The target was an acyl carrier protein from an unclassified Kitasatospora.

Target sequence: MSSHVHPDLAEILVTAFQVPTEEVRPTATLEELGLDSLAVIELADILAERLAVQVTEGELAAGSSLAAVSALLGDRTGAR

Starting antibody Fv, with heavy (H:) and light (L:) chains each numbered sequentially: VH: EVQLVESGGGLIQPGGSLRLSCAASGLSLRYYSIHWVRQAPGKGLEWVSVLYILGNTYYADSVKGRFTISRNNSKNTLYLQMNSLRAEDTAIYYCARSLLFGLDSWGQGTLVTVSS VL: DIQMTQSPSSVSASVGDRVTITCRASQGISDYLAWYQQKPGKAPQLLIYAADSLESGVPPRFSGSGSGTDFTLTITSLQPEDFASYYCQQTGLEPPWTFGGGTKVEIK

All structures and binding changes were predicted by a computational model, not measured.

The first variant combined H:Tyr32 to Gly, H:Tyr58 to Asp and H:Gly102 to Val. H:Tyr32 had packed against target Arg50, H:Tyr58 had grazed target Gln18, and H:Gly102 had made no lasting contact. The edits severely compromised predicted affinity. No reliable bound structure emerged; losing the ring against Arg50 may have contributed, but the effects could not be separated.

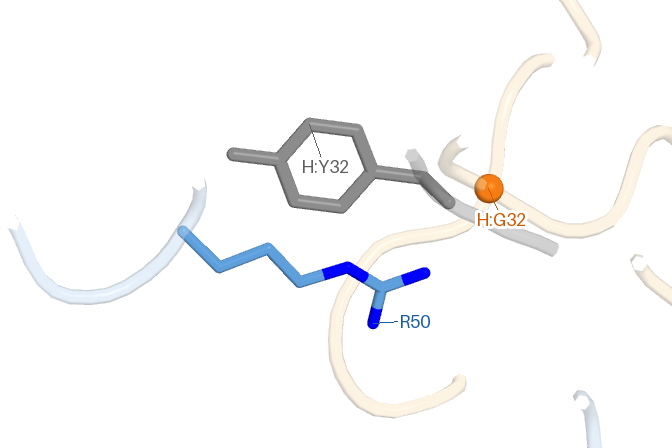
H:Tyr32 to Gly beside target Arg50, with the old side chain gray, the new one orange and the target blue. Throughout, dashed lines are the polar contacts of just the one model drawn; the text counts only contacts that most of the models share.

H:Ser33 to Asn enlarged a CDR-H1 residue that lightly touched target Thr15. Under this edit, the modelled interface became much weaker. The binder could not be placed with confidence, so no contacts explained the loss.

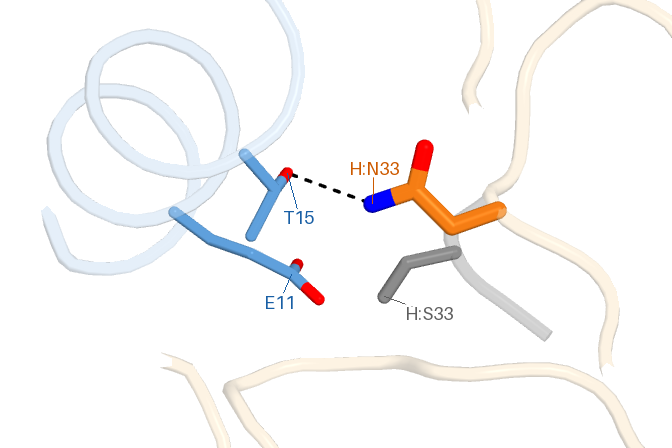
H:Ser33 to Asn, with target Glu11 and Thr15.

In CDR-H2, H:Tyr52 to Ile replaced a ring resting on target Thr15. Binding was expected to fall far below that of the reference, still the starting design. The bound arrangement was uncertain, but a branched side chain may have been a poor substitute for a broad aromatic face.

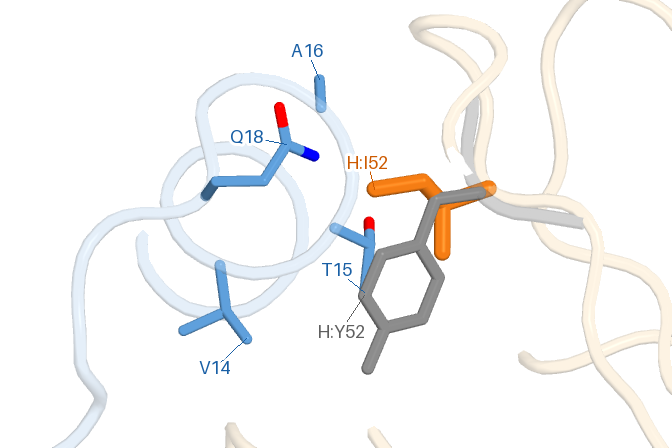
H:Tyr52 to Ile, laid onto the reference pose, with target Val14, Thr15, Ala16 and Gln18.

L:Leu93 to Ile altered a CDR-L3 residue that met target Thr21 through packing and a backbone hydrogen bond. The prediction was better binding, and this variant became the reference. Isoleucine kept the packing but lost the bond, so the contacts did not account for the gain.

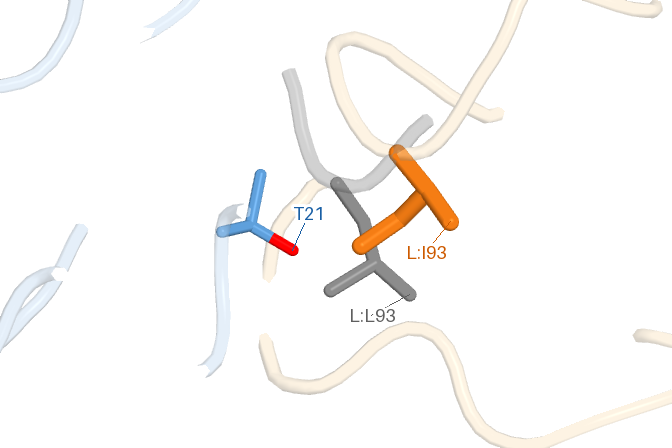
L:Leu93 to Ile, with target Thr21.

The next variant joined H:Leu99 to His, L:Asp31 to Ile and L:Gly92 to Met. On the target, the leucine had packed against Arg80, the aspartate had brushed Ser2, and the glycine had skimmed Val14 and Thr21. These edits sharply reduced computed affinity. H:His99 hydrogen-bonded to target Asp8, while L:Ile31 found no steady partner. L:Met92 made a backbone hydrogen bond to target Thr21 and lay against Glu11, Val14 and Thr15. Meanwhile H:Phe101 lost its backbone bond to Glu11 and its packing on Val14, suggesting that methionine had crowded it, although no edit was isolated.

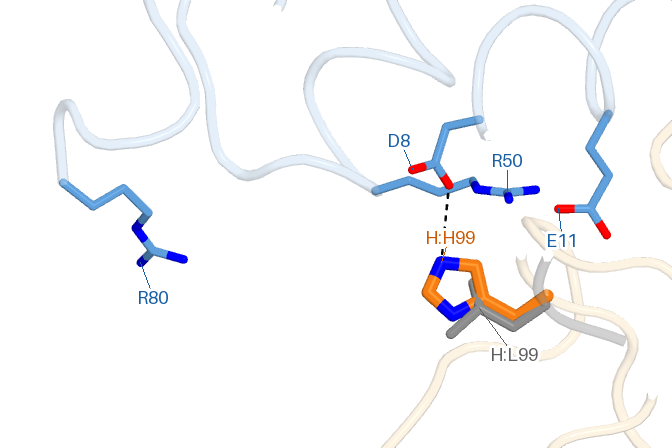
H:Leu99 to His, with target Asp8, Glu11, Arg50 and Arg80.

Three CDR-H2 edits followed: H:Tyr52 to Arg, H:Leu54 to Phe and H:Tyr58 to Asn. H:Tyr52 had rested on target Thr15 and H:Leu54 on target Ala16 and Phe17, while H:Tyr58 just reached target Gln18. With these edits, the predicted interface became far weaker. No dependable pose was found. Losing the ring at H:52, already costly once, was a plausible contributor.

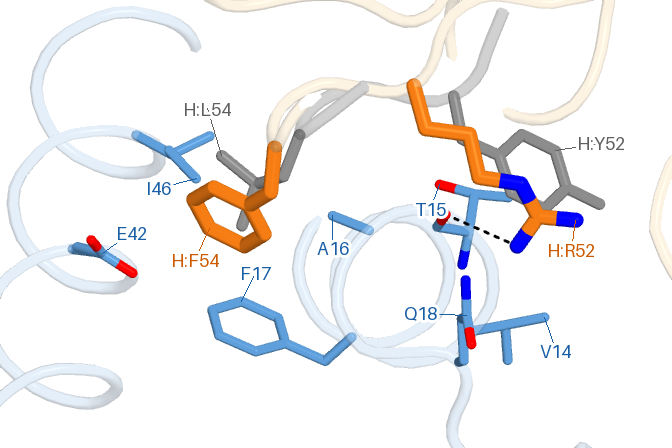
H:Leu54 to Phe and H:Tyr52 to Arg, with target Val14 through Gln18, Glu42 and Ile46.

Another variant combined H:Tyr32 to Trp, H:Ser33 to Asn and H:Leu100 to Asn. The tyrosine had packed on target Arg50, and the serine had grazed target Glu11 and Thr15. The leucine, in CDR-H3, had lain against target Pro7, Asp8 and Arg80, its backbone bonded to Glu11. Binding was expected to increase, and all three edits entered the reference.

H:Trp32 stayed on Arg50, while H:Asn33 hydrogen-bonded to Glu11 and Thr15 and packed on the latter. H:Asn100 retained the Pro7 and Glu11 contacts and bonded to Asp8 through both backbone and side chain. Elsewhere, H:Ser98 and L:Gly92 gained backbone bonds to target Arg50 and Thr21, respectively, and L:Tyr49 met Pro7. In exchange, H:Tyr31 stopped packing on Arg50, and H:Ile53 lost target Ile12 and its backbone bond to Thr15. Neutral amides that donate hydrogen bonds probably suited this acidic patch. Since H:Asn33 alone had fared badly, its effect apparently depended on the surrounding residues.

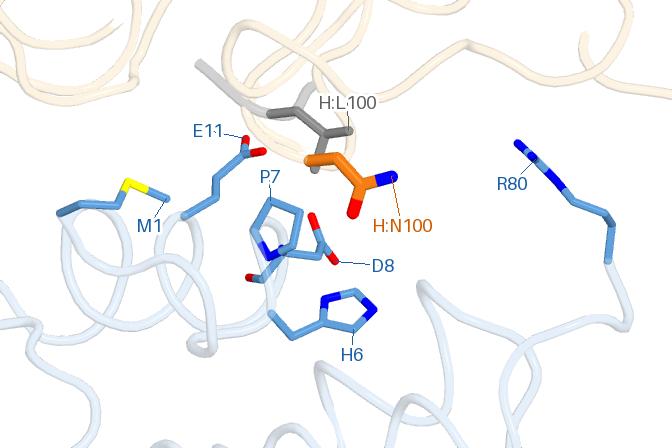
H:Leu100 to Asn, with target residues including Pro7, Asp8, Glu11 and Arg80.

L:Gly92 to Ser added a small side chain where the backbone bonded to target Thr21. The prediction was essentially no difference, and glycine was retained. Serine made no stable contact, L:Tyr32 left Thr21, and L:Ile93 replaced H:Phe101 against target Val14, perhaps offsetting the losses.

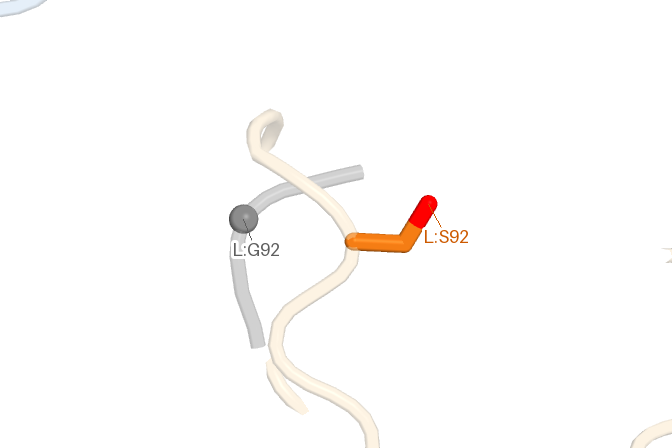
L:Gly92 to Ser, with the old binder laid onto the new pose and no target residue near enough to draw.

H:Asp104 to Ala changed a CDR-H3 residue that formed a salt bridge with target Arg80. The edit lowered predicted affinity and was dropped. Alanine had no consistent target contact, so the missing charge pair was the likely cause.

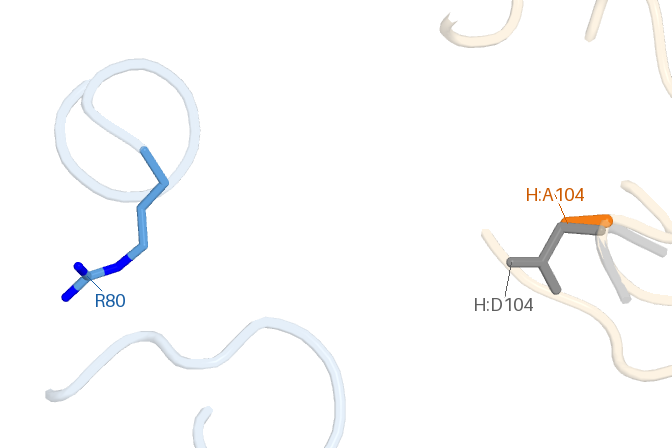
H:Asp104 to Ala, with target Arg80.

H:Tyr31 to Arg, H:Phe101 to Glu and L:Ile93 to Met were tried together. H:Tyr31 had packed on target Ile46 and Glu49, with a backbone bond to Arg50. H:Phe101 had covered target Ala10, Glu11 and Val14, with a backbone bond to Glu11, and L:Ile93 had brushed target Thr21. Under these edits, the modelled interface weakened greatly. No trustworthy complex resulted. A carboxylate on a partly nonpolar patch beside Glu11 was a likely liability, though the other edits may also have mattered.

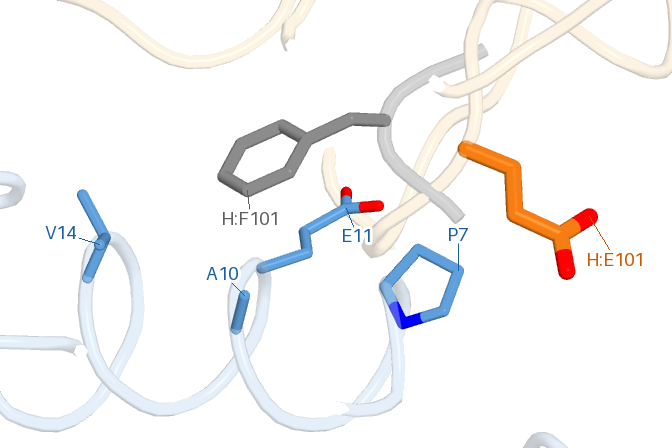
H:Phe101 to Glu, laid onto the reference pose, with target Pro7, Ala10, Glu11 and Val14.

H:Ser98 to Asp replaced a CDR-H3 residue that hydrogen-bonded to target Glu11 and, through its backbone, to target Arg50. Binding was expected to drop steeply relative to the reference. The pose was unresolved, but exchanging a hydroxyl donor for a negative charge probably repelled Glu11.

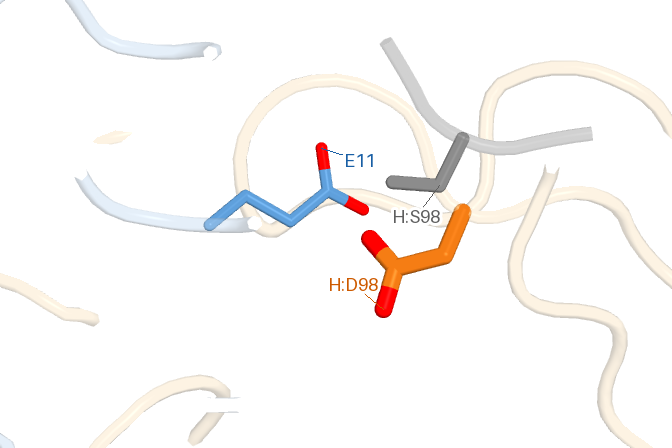
H:Ser98 to Asp, with target Glu11.

H:Tyr52 to Gly removed the side chain lying on target Thr15. The computed verdict was far worse binding. No convincing pose remained, as in the variants carrying isoleucine or arginine here, which suggested that the tyrosine provided support the others could not.

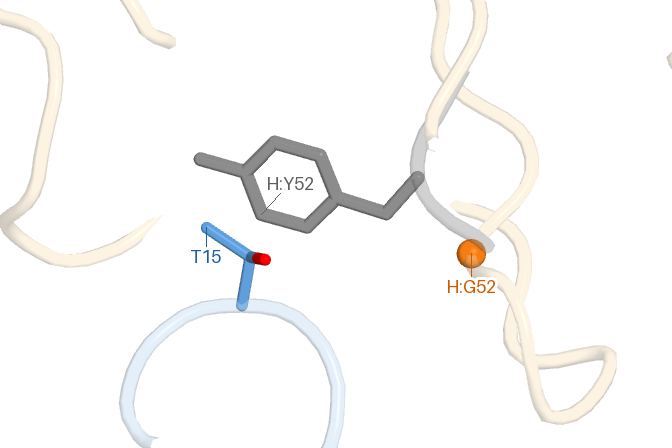
H:Tyr52 to Gly, with target Thr15.

H:Trp32 to Tyr restored the original residue where tryptophan packed on target Arg50. The edit compromised predicted affinity, so tryptophan stayed. Tyrosine still met Arg50, and packing appeared between H:Leu99 and Arg50 and between H:Asn100 and target Asp8. This reversal isolated a contribution from tryptophan, whose larger ring may have offered arginine a better cation–π surface.

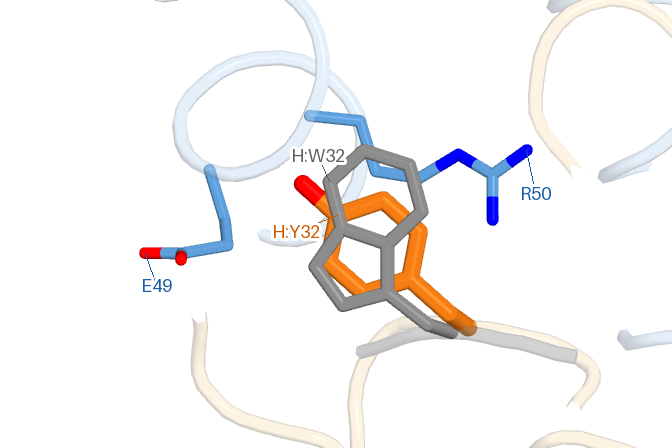
H:Trp32 to Tyr, with target Glu49 and Arg50.

H:Leu54 to Ile shifted the branch point of a CDR-H2 side chain that touched target Ala16. With this edit, the modelled interface became stronger, and the variant became the reference. Isoleucine packed on target Thr15, Ala16 and Gln18 and formed a backbone-to-backbone hydrogen bond with Thr15. Its shape probably seated the loop more closely against the end of the target helix.

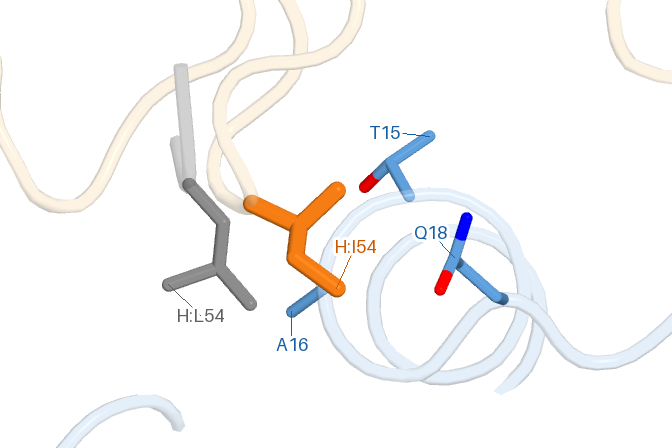
H:Leu54 to Ile, with target Thr15, Ala16 and Gln18.

L:Tyr32 to Phe removed the hydroxyl from a CDR-L1 ring lying against target Thr21. Binding was expected to stay about level with the reference, which kept tyrosine. Phenylalanine made the same contact, implying that the hydroxyl added little.

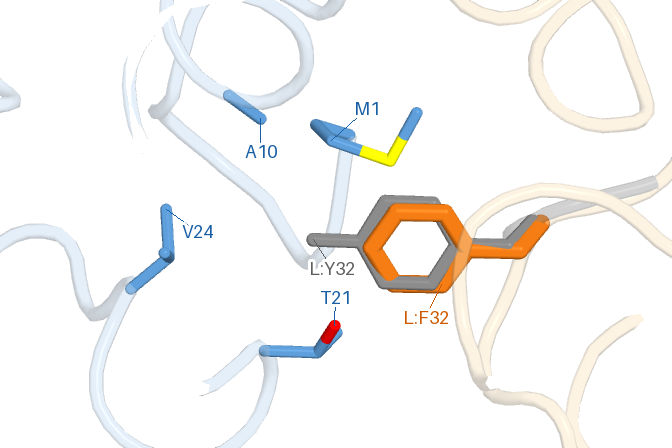
L:Tyr32 to Phe, with target Met1, Ala10, Thr21 and Val24.

A further variant combined H:Asn100 to Ile, H:Phe101 to Leu and L:Ile93 to Tyr. On the target, the asparagine had engaged Pro7, Asp8 and Glu11, the phenylalanine had covered Ala10, Glu11 and Val14, and the isoleucine had grazed Thr21. The prediction was much worse binding. H:Ile100 packed on target Pro7 and Glu11, H:Leu101 shifted to target Pro7 and Arg80, and L:Tyr93 met target Ala10 and Thr21. The hydrogen bonds from H:100 and H:101 vanished, as did the H:Ser98 bond to target Arg50 and the packing of L:Ala50 on Pro7. New packing apparently could not replace that polar network.

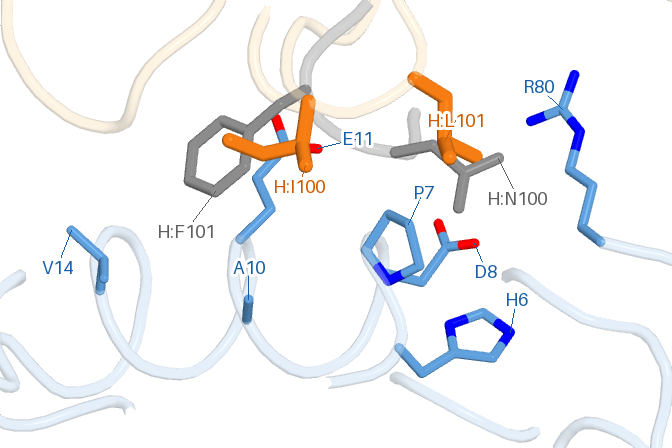
H:Asn100 to Ile and H:Phe101 to Leu, with target residues including Pro7, Asp8, Glu11, Val14 and Arg80.

The best design carried H:Trp32, H:Asn33, H:Ile54, H:Asn100 and L:Ile93. Its interface was modelled with confidence, and it was predicted to bind far better than the start.

Final sequence: VH: EVQLVESGGGLIQPGGSLRLSCAASGLSLRYWNIHWVRQAPGKGLEWVSVLYIIGNTYYADSVKGRFTISRNNSKNTLYLQMNSLRAEDTAIYYCARSLNFGLDSWGQGTLVTVSS VL: DIQMTQSPSSVSASVGDRVTITCRASQGISDYLAWYQQKPGKAPQLLIYAADSLESGVPPRFSGSGSGTDFTLTITSLQPEDFASYYCQQTGIEPPWTFGGGTKVEIK

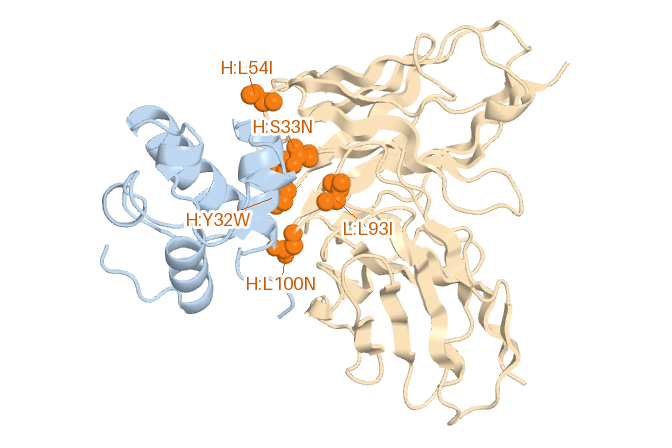
The final complex, with the target pale blue, the binder pale orange and side chains that differ from the start as orange spheres.

For this target, the predictions favored neutral hydrogen-bond donors around its Asp8, Glu11 and Thr15, supplied by H:Ser98 and the jointly introduced H:Asn33 and H:Asn100. They favored aromatic rings around that polar center: H:Trp32 on target Arg50, H:Tyr52 on target Thr15 and, on less direct evidence, H:Phe101 on target Ala10 and Val14 and H:Tyr31 on target Ile46 and Glu49. Isoleucine was preferred to leucine at H:54 and L:93, and aspartate to alanine at H:104, opposite target Arg80. L:32 and L:92 tolerated conservative edits. The predictions argued against placing negative charge beside target Glu11, replacing H:Tyr52, or trading the CDR-H3 hydrogen bonds for nonpolar packing.